The binder, an antibody Fv, covers a patch of helices and adjoining loops on an unannotated Actinomycetes protein, whose sequence here may be a single domain. The patch mixes hydrophobic side chains and exposed backbone with acidic and basic residues.

Target sequence: MTSSDSEAGMSVTRNGTPIVLDTSALLAWLLGETGADVVREAIGPRAVVSAANWAELARKVSDKGIDWPQLRNALVALGLNVEPVTAADAETSATIGERGDGLSLGDRLCIAVGRRLNCNVLTADTAWTQLPGVVLIRRGAGRP

Starting design: VH: QITLKESGPTLVKPTQTLTLTCTFSGFSLATDRVNSSWIRQPPGKALEWLASINHLGLTVYNPSLKSRLTVTKDTSKNQVVLTMTNMDPVDTATYYCARTSNFYFIYWGQGTLVTVSS VL: DIQMTQSPSSLSTSVGDRVTITCRASQDVDDFVAWYQQKPGKAPKLLIYDASTLQSGVASRFSGSGSGTDFTFTISSLQPEDVATYFCQQYEYSPLTFGQGTKLEIK

Computed backbone of the complex, before any changes:
């Protein structure tokens, strides 16, 4: 009982259902890729992005010539929450996935934050397919 | 049926401002999350990206041309408009609009040749 | 700006031959490379994106590979309708830049 997830589940349900967005999901929304509609429905006061993904997003959009302060302000105005990465998240990240699975440190930290908040993680990255609590925004980039 | 069509003048005098309109068919700029770009190609030369506008209205410009370019979107007319100031004969090119995904160009208009000369 | 250098600049070969065109980026662009086909007087047509993903409706004889700085575009068996100029494009960094093109002809 005390080791069950029932209290964590009650907390999420009572406060609504937050969702964690990784960098690939936010980029899909920004750039209008397949799955952007799923991300658009998720963006809002219940949406969370880890500080690690925030850093990755800021770097990637700046490389593409996008004005980061403008995008940051728009996302904050939509209610997106930046969640700090904690030492506990770092320790949890060490237990996520397997060697050679293609997950970066940032991916593992993102999933760890999702576990701490008891909510799903939205991603466009198919490398995450077998992990609990991960939701793909599209059925995959792969074609028939 | 997805199409894009460029319209505007084909002859412009040096120093004048060029305004080109891209009209979308088979998509709605209001509802279909369409991103678009303007690309030009001088005769016999490589393509040059000019600008992009995403479905949220966020614009990105080629830094070498940024001071001369403005891209706007009119969702009620299903149009994207390119304005380019201070035209010069070296700007003679075929101008394309394109539907953009993650900054690559999936559907292209037929293009319109713009000649800049006295 | 990232320079995209294509090789060769022109190529003449026979129907049924395997065609290989390369593109080198002046710095690492990950897999953010697209390939286009352009016939005279026509707009470019997207063939490949993300270095290796075939665009919907494009014939399976076209393929792409590579990451980082070195990219390859291949036609497995050249057809008469493949006579065109082929361009690579990077989209990792602003400004978006294109290769100068490879003109492909049939002997």
């Amino acid at each position: 009982m005390t080791s069950s997830d029932s209290e964590a589940g009650m907390s999420v349900t009572r406060n609504g259902t937050p969702i964690v967005l990784d960098t690939s999901a936010l980029l899909a929304w920004l750039l209008g890729e397949t799955g952007a509609d799923v991300v658009r429905e998720a963006i809002g006061p219940r949406a969370v992005v880890s500080a690690a993904n925030w850093a990755e997003l800021a770097r990637k959009v700046s490389d593409k010539g996008i004005d980061w302060p403008q995008l940051r302000n728009a996302l904050v105005a939509l209610g997106l929450n930046v969640e700090p990465v904690t030492a506990a998240d770092a320790e949890t990240s060490a237990t996520i996935g397997e060697r050679g699975d293609g997950l970066s440190l940032g991916d593992r930290l993102c999933i760890a934050v999702g576990r701490r908040l008891n909510c799903n993680v939205l991603t466009a990255d198919t490398a995450w397919t077998q992990l609990p609590g991960v939701v793909l925004i599209r059925r995959g980039a792969g074609r028939p | 049926q997805i199409t894009l069509k460029e319209s505007g003048p084909t002859l412009v005098k040096p120093t004048q401002t060029l305004t080109l309109t891209c009209t979308f068919s088979g998509f709605s700029l209001a509802t279909d999350r369409v991103n678009s770009s303007w690309i030009r190609q001088p005769p016999g030369k490589a393509l040059e990206w000019l600008a992009s506008i995403n479905h949220l209205g966020l614009t990105v410009y080629n830094p070498s041309l940024k001071s001369r370019l403005t891209v706007t979107k009119d969702t009620s007319k299903n149009q994207v408009v390119l304005t380019m100031t201070n035209m010069d004969p070296v700007d003679t090119a075929t101008y394309y609009c394109a539907r953009t995904s993650n900054f690559y160009f999936i559907y292209w208009g037929q293009g319109t040749l713009v000649t800049v000369s006295s | 700006d990232i320079q995209m250098t294509q090789s060769p600049s022109s190529l003449s070969t026979s129907v049924g031959d395997r065609v290989t065109i390369t593109c080198r980026a002046s710095q690492d662009v990950d897999d953010f490379v697209a390939w286009y086909q352009q016939k005279p007087g026509k707009a470019p047509k997207l063939l490949i994106y993300d270095a290796s993903t075939l665009q919907s409706g494009v014939a399976s004889r076209f393929s792409g590979s590579g990451s980082g700085t070195d990219f390859t575009f291949t036609i497995s068996s050249l057809q008469p309708e493949d006579v065109a100029t082929y361009f690579c494009q990077q989209y990792e960094y602003s400004p978006l830049t294109f290769g100068q093109g490879t003109k492909l002809e049939i002997k």

All structures and binding effects described here are computed, not measured. Numbering runs sequentially along each chain, and residues with no heavy-chain or light-chain label belong to the target. Each mutant is built on and compared with the reference, the best design so far.

## Mutant 1: light-chain L54V/S94G

Modelled with the target, the L54V/S94G mutant is seemingly a far weaker binder. In the reference, light-chain Ser94 rests against Lys64 and shares a backbone hydrogen bond with Asp63, while light-chain Leu54 has no lasting contact. The mutant cannot be placed reliably. Glycine may loosen the contacting loop, but the two substitutions are not tested separately.

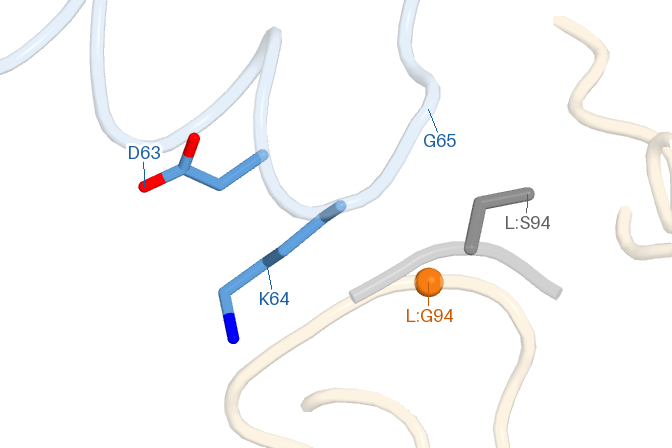
Light-chain S94G is shown with Asp63, Lys64 and Gly65, with the old side chain gray, the new residue orange and the target's residues blue. Dashes in these pictures mark polar contacts in a single prediction; the text goes by what most predictions agree on, which may be fewer bonds.

## Mutant 2: heavy-chain S101T, light-chain Y91F

As a variant of the reference, S101T/Y91F is predicted to bind much more weakly. Heavy-chain Ser101 has no consistent target contact beforehand, and light-chain Tyr91 hydrogen-bonds to Lys64 through its backbone, which phenylalanine retains. No dependable bound structure emerges, and the old contacts do not explain why adding a methyl and removing a hydroxyl cost so much.

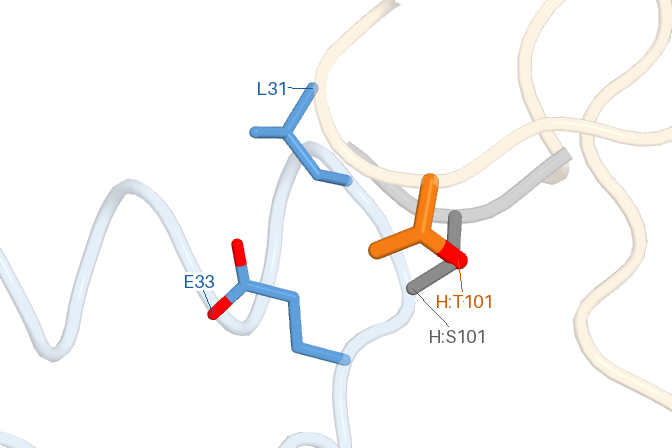
Heavy-chain S101T is shown with Leu31 and Glu33.

## Mutant 3: heavy-chain N35D, light-chain E92R

Following N35D/E92R, predicted binding is greatly enhanced, and this mutant becomes the reference. Heavy-chain Asn35 hydrogen-bonds to the Leu31 backbone, whereas aspartate only grazes Leu30 and Leu31. Light-chain Arg92 removes a like-charge pairing with Asp63, but also gives up a salt bridge to Lys64.

Contacts shift elsewhere too. Heavy-chain Ser101 gains a hydrogen bond to the Gly32 backbone, and heavy-chain His55 and Leu58 meet the target's Leu30 and Leu71, respectively. Heavy-chain Arg33 loses its salt bridge to Asp37, and heavy-chain Asn54 and His55 lose their bonds to the target backbone. This mixed exchange does not clearly explain the gain or single out either substitution.

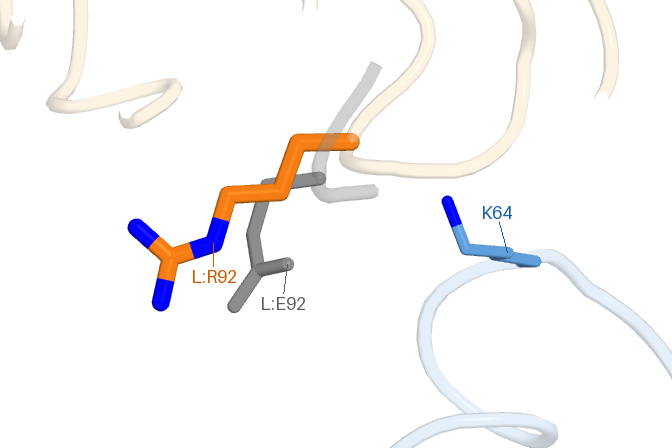
Light-chain E92R is shown with Lys64.

## Mutant 4: heavy-chain N54Y/V60Y

By the model's reckoning, N54Y/V60Y is a far weaker binder than the reference. Heavy-chain Val60 sits against Gly65 and Ile66, and heavy-chain Asn54 lightly brushes Leu30. Two aromatic rings may crowd this region, although the mutant's placement is too uncertain to show a clash.

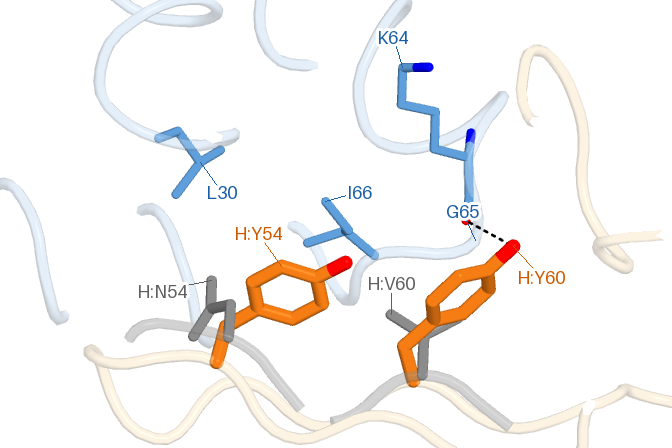
Heavy-chain N54Y/V60Y is shown with Leu30, Lys64, Gly65 and Ile66.

## Mutant 5: heavy-chain H55M, light-chain Y93H

The H55M/Y93H mutant, modelled with the target, appears to bind much more weakly. In the reference, heavy-chain His55 lies against Trp29 and Leu30, and light-chain Tyr93 against Asp63. Both packing surfaces change at once, and without a trustworthy complex the loss cannot be assigned to either.

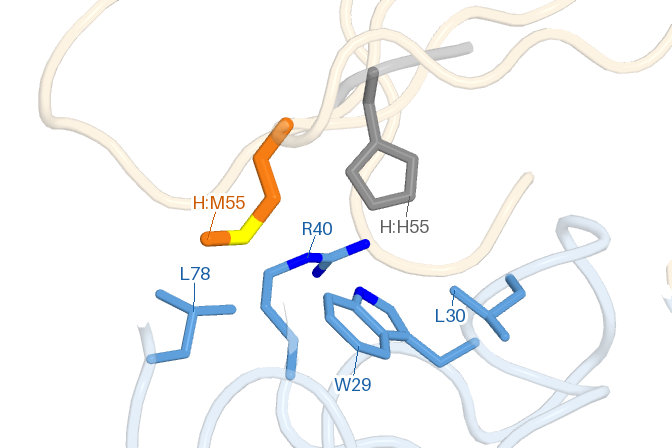
Heavy-chain H55M is shown with Trp29, Leu30, Arg40 and Leu78.

## Mutant 6: heavy-chain R33I

As a variant of the reference, R33I is predicted to be a stronger binder, and it is carried forward. The arginine only skims Trp29, while isoleucine nestles against Ala36, Asp37 and Arg40. A compact, uncharged side chain plausibly suits the nonpolar parts of this helix and avoids a positive charge near Arg40.

Hydrogen bonds also form from the heavy-chain Thr31 backbone to Arg40, and between heavy-chain Asp35 and Asn54 and the target backbone at Gly32 and Leu30. In exchange, heavy-chain His55 leaves Leu30, and heavy-chain Asn102 loses its hydrogen bond to Glu33.

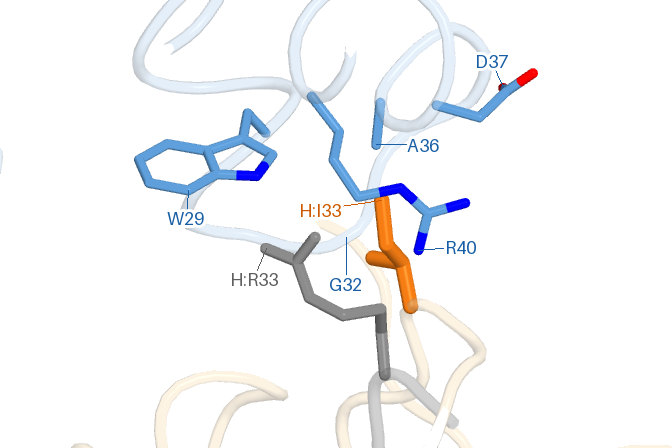
Heavy-chain R33I is shown with Trp29, Ala36, Asp37 and Arg40.

## Mutant 7: heavy-chain D32S/F103L

Following D32S/F103L, computed binding is reduced. Heavy-chain Phe103 spans Leu31, Lys64 and Ile66, but leucine no longer reaches Ile66, and neighbouring heavy-chain Asn102 loses its packing against Leu31. Heavy-chain Ser32 drops the aspartate's marginal contact with Arg40. The ring's broad surface may matter, though its effect is not isolated.

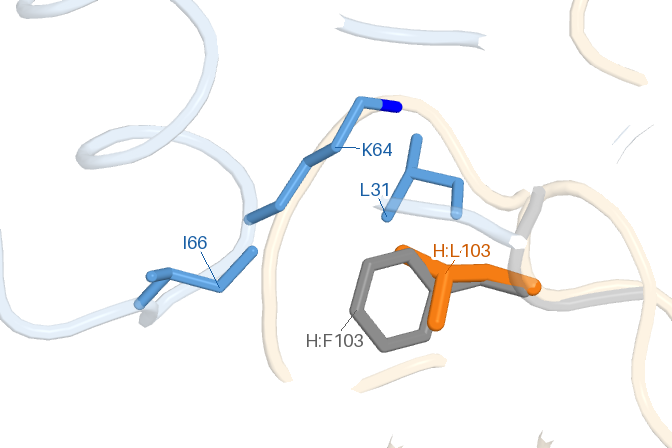
Heavy-chain F103L is shown with Leu31, Lys64 and Ile66.

## Mutant 8: heavy-chain I33L/N54W

By the model's reckoning, I33L/N54W binds more weakly than the reference. Heavy-chain Leu33 keeps Ala36 and Arg40 but misses Asp37. Heavy-chain Trp54 trades the asparagine's hydrogen bond to the Leu30 backbone for contact with Leu31. Heavy-chain Asp35 loses its bond to Gly32, while heavy-chain Asn102 regains its bond to Glu33. The new contacts apparently fail to repay those lost.

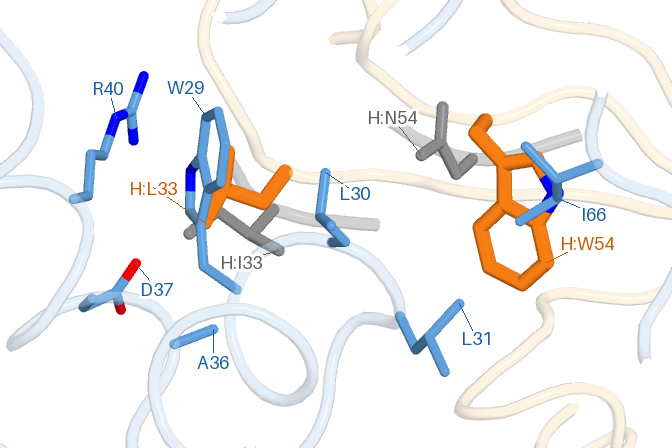
Heavy-chain I33L/N54W is shown with Leu30, Leu31, Ala36, Asp37 and Arg40.

## Mutant 9: heavy-chain H55V/N102D

Modelled with the target, H55V/N102D is seemingly a far weaker binder. In the reference, heavy-chain His55 leans on Trp29 and hydrogen-bonds to its backbone. Heavy-chain Asn102 fits against Leu31 and Glu33, sharing a backbone hydrogen bond with Leu31. Aspartate would put a negative charge beside Glu33, so repulsion is plausible, but the mutant yields no reliable structure to confirm it.

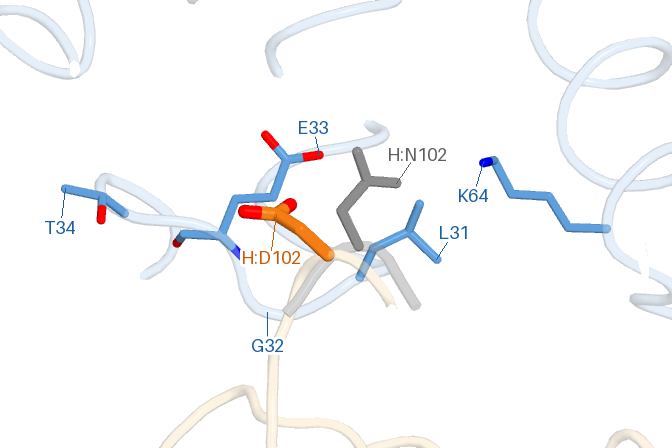
Heavy-chain N102D, laid onto the reference's pose, is shown with Leu31, Gly32, Glu33, Thr34 and Lys64.

## Mutant 10: light-chain F32E/R92E

As a variant of the reference, F32E/R92E is expected to bind more strongly, and both substitutions are kept. Light-chain Phe32 scarcely reaches Lys64, whereas glutamate forms salt bridges with Lys64 and Arg143. Light-chain Glu92, the starting residue, returns to the vicinity of the like-charged Asp63 without recovering its own salt bridge. The contacts therefore suggest F32E as the source of the gain, though it is not tested alone.

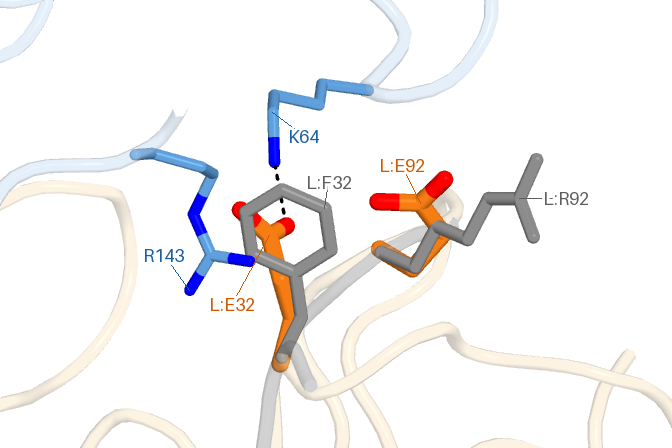
Light-chain F32E/R92E is shown with Lys64 and Arg143.

## Mutant 11: heavy-chain H55V

Following H55V alone, predicted binding is essentially unaltered, so the reference stands. Valine still touches Trp29 but cannot hydrogen-bond to its backbone, and heavy-chain Leu58 leaves Ile66. New packing by heavy-chain Ile33, Asp35 and Leu56 against the target's Trp29–Leu31 stretch may compensate. This tolerance points to N102D as the likelier problem in mutant 9, although the reference has changed since then.

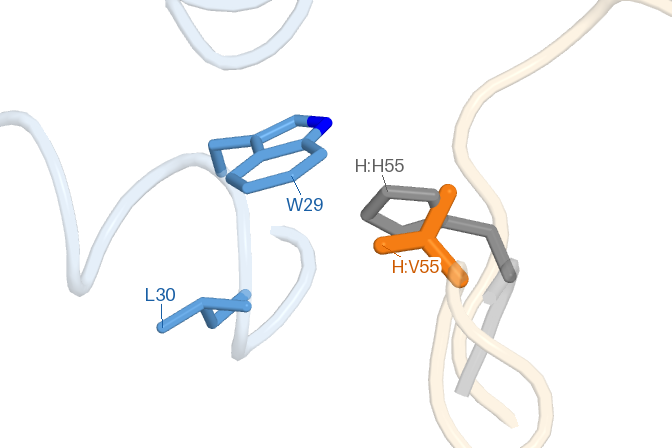
Heavy-chain H55V is shown with Trp29 and Leu30.

## Mutant 12: heavy-chain H55V, light-chain E92K

By the model's reckoning, H55V/E92K is about as good a binder as the reference, which is retained. Heavy-chain Val55 again rests on Trp29. Light-chain Lys92 removes the like charge near Asp63 but hardly engages the target, and heavy-chain Asp35 and Asn54 lose their bonds to the target backbone. Read beside mutant 11, this suggests that reversing the charge at light-chain position 92 has little net effect here.

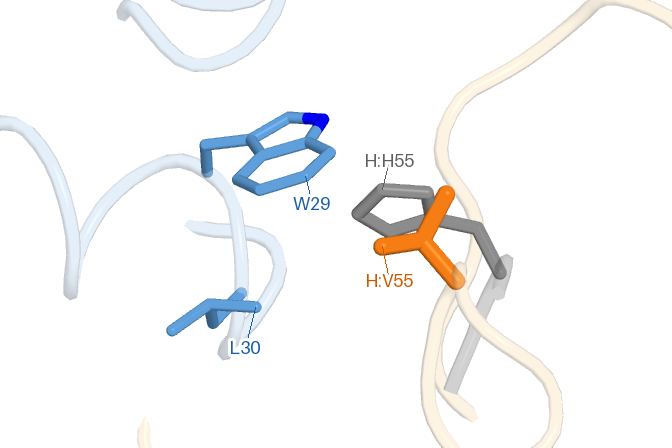
The heavy-chain H55V substitution of this mutant is shown with Trp29 and Leu30.

## Mutant 13: heavy-chain N102W

The N102W mutant, modelled in complex with the target, appears to be a far weaker binder. Tryptophan still touches Leu31 but loses the backbone hydrogen bond to it and the packing against Glu33. Heavy-chain Asp35 loses its bond to Gly32 and heavy-chain Phe103 leaves Ile66, while heavy-chain Ile106 picks up Pro144. The bulky ring probably disturbs a closely fitted loop.

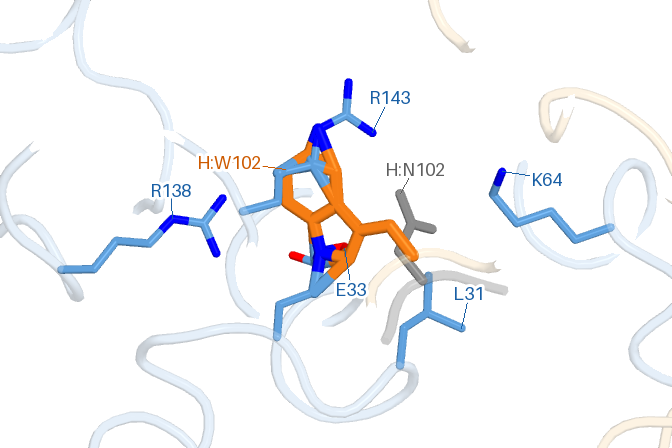
Heavy-chain N102W is shown with Leu31, Glu33, Lys64, Arg138 and Arg143.

## Mutant 14: light-chain D50F

As a variant of the reference, D50F is predicted to be about equally effective, and it is not adopted. Phenylalanine keeps the aspartate's packing against Arg143 but loses the salt bridge. A new salt bridge from light-chain Glu32 to Lys60 and a hydrogen bond from heavy-chain Asn102 to Glu33 may offset the loss.

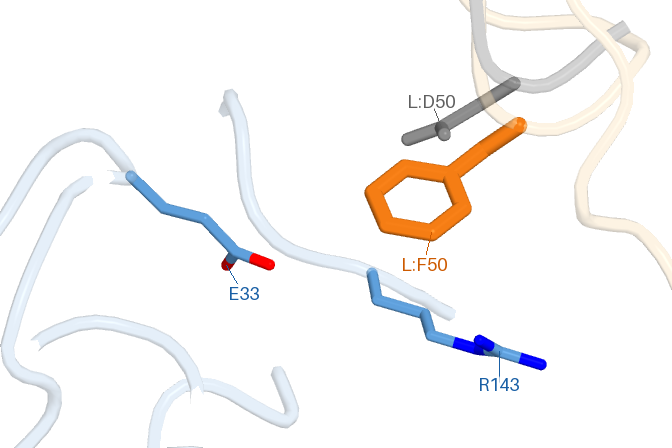
Light-chain D50F is shown with Glu33 and Arg143.

## What the target wants

The best design is mutant 10, which differs from the start by heavy-chain R33I/N35D and light-chain F32E. It is predicted to bind far better than the start, with a confidently modelled interface.

Final design: VH: QITLKESGPTLVKPTQTLTLTCTFSGFSLATDIVDSSWIRQPPGKALEWLASINHLGLTVYNPSLKSRLTVTKDTSKNQVVLTMTNMDPVDTATYYCARTSNFYFIYWGQGTLVTVSS VL: DIQMTQSPSSLSTSVGDRVTITCRASQDVDDEVAWYQQKPGKAPKLLIYDASTLQSGVASRFSGSGSGTDFTFTISSLQPEDVATYFCQQYEYSPLTFGQGTKLEIK

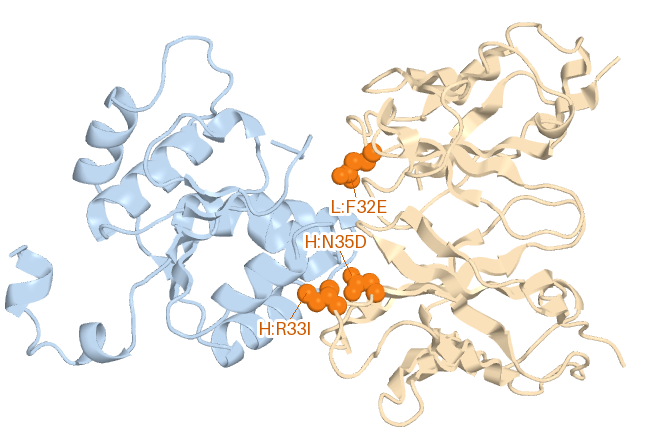
The whole final complex shows the target in pale blue, the binder in pale orange and the side chains that differ from the start as orange spheres.

On the heavy chain, the predictions favor a compact hydrophobic residue at position 33, where isoleucine meets the target's Ala36, Asp37 and Arg40. They also favor small polar residues along the target backbone from Leu30 to Gly32, namely heavy-chain Asp35, Asn54, Ser101 and Asn102. Around Ile66, the best design keeps hydrophobic packing from heavy-chain Leu58, Val60 and Phe103.

On the light chain, the predictions favor an acidic residue at position 32, facing Lys64 and Arg143. They also support keeping light-chain Tyr91, Tyr93 and Ser94 against the target's Asp63 and Lys64, though all of this light-chain evidence comes from paired substitutions. There is more latitude at light-chain positions 50 and 92, and heavy-chain position 55 accepts valine.

The predictions argue most directly against bulk at heavy-chain position 102. With less certainty, they disfavor a negative charge there, large aromatic rings at heavy-chain positions 54 and 60, and a smaller side chain in place of heavy-chain Phe103.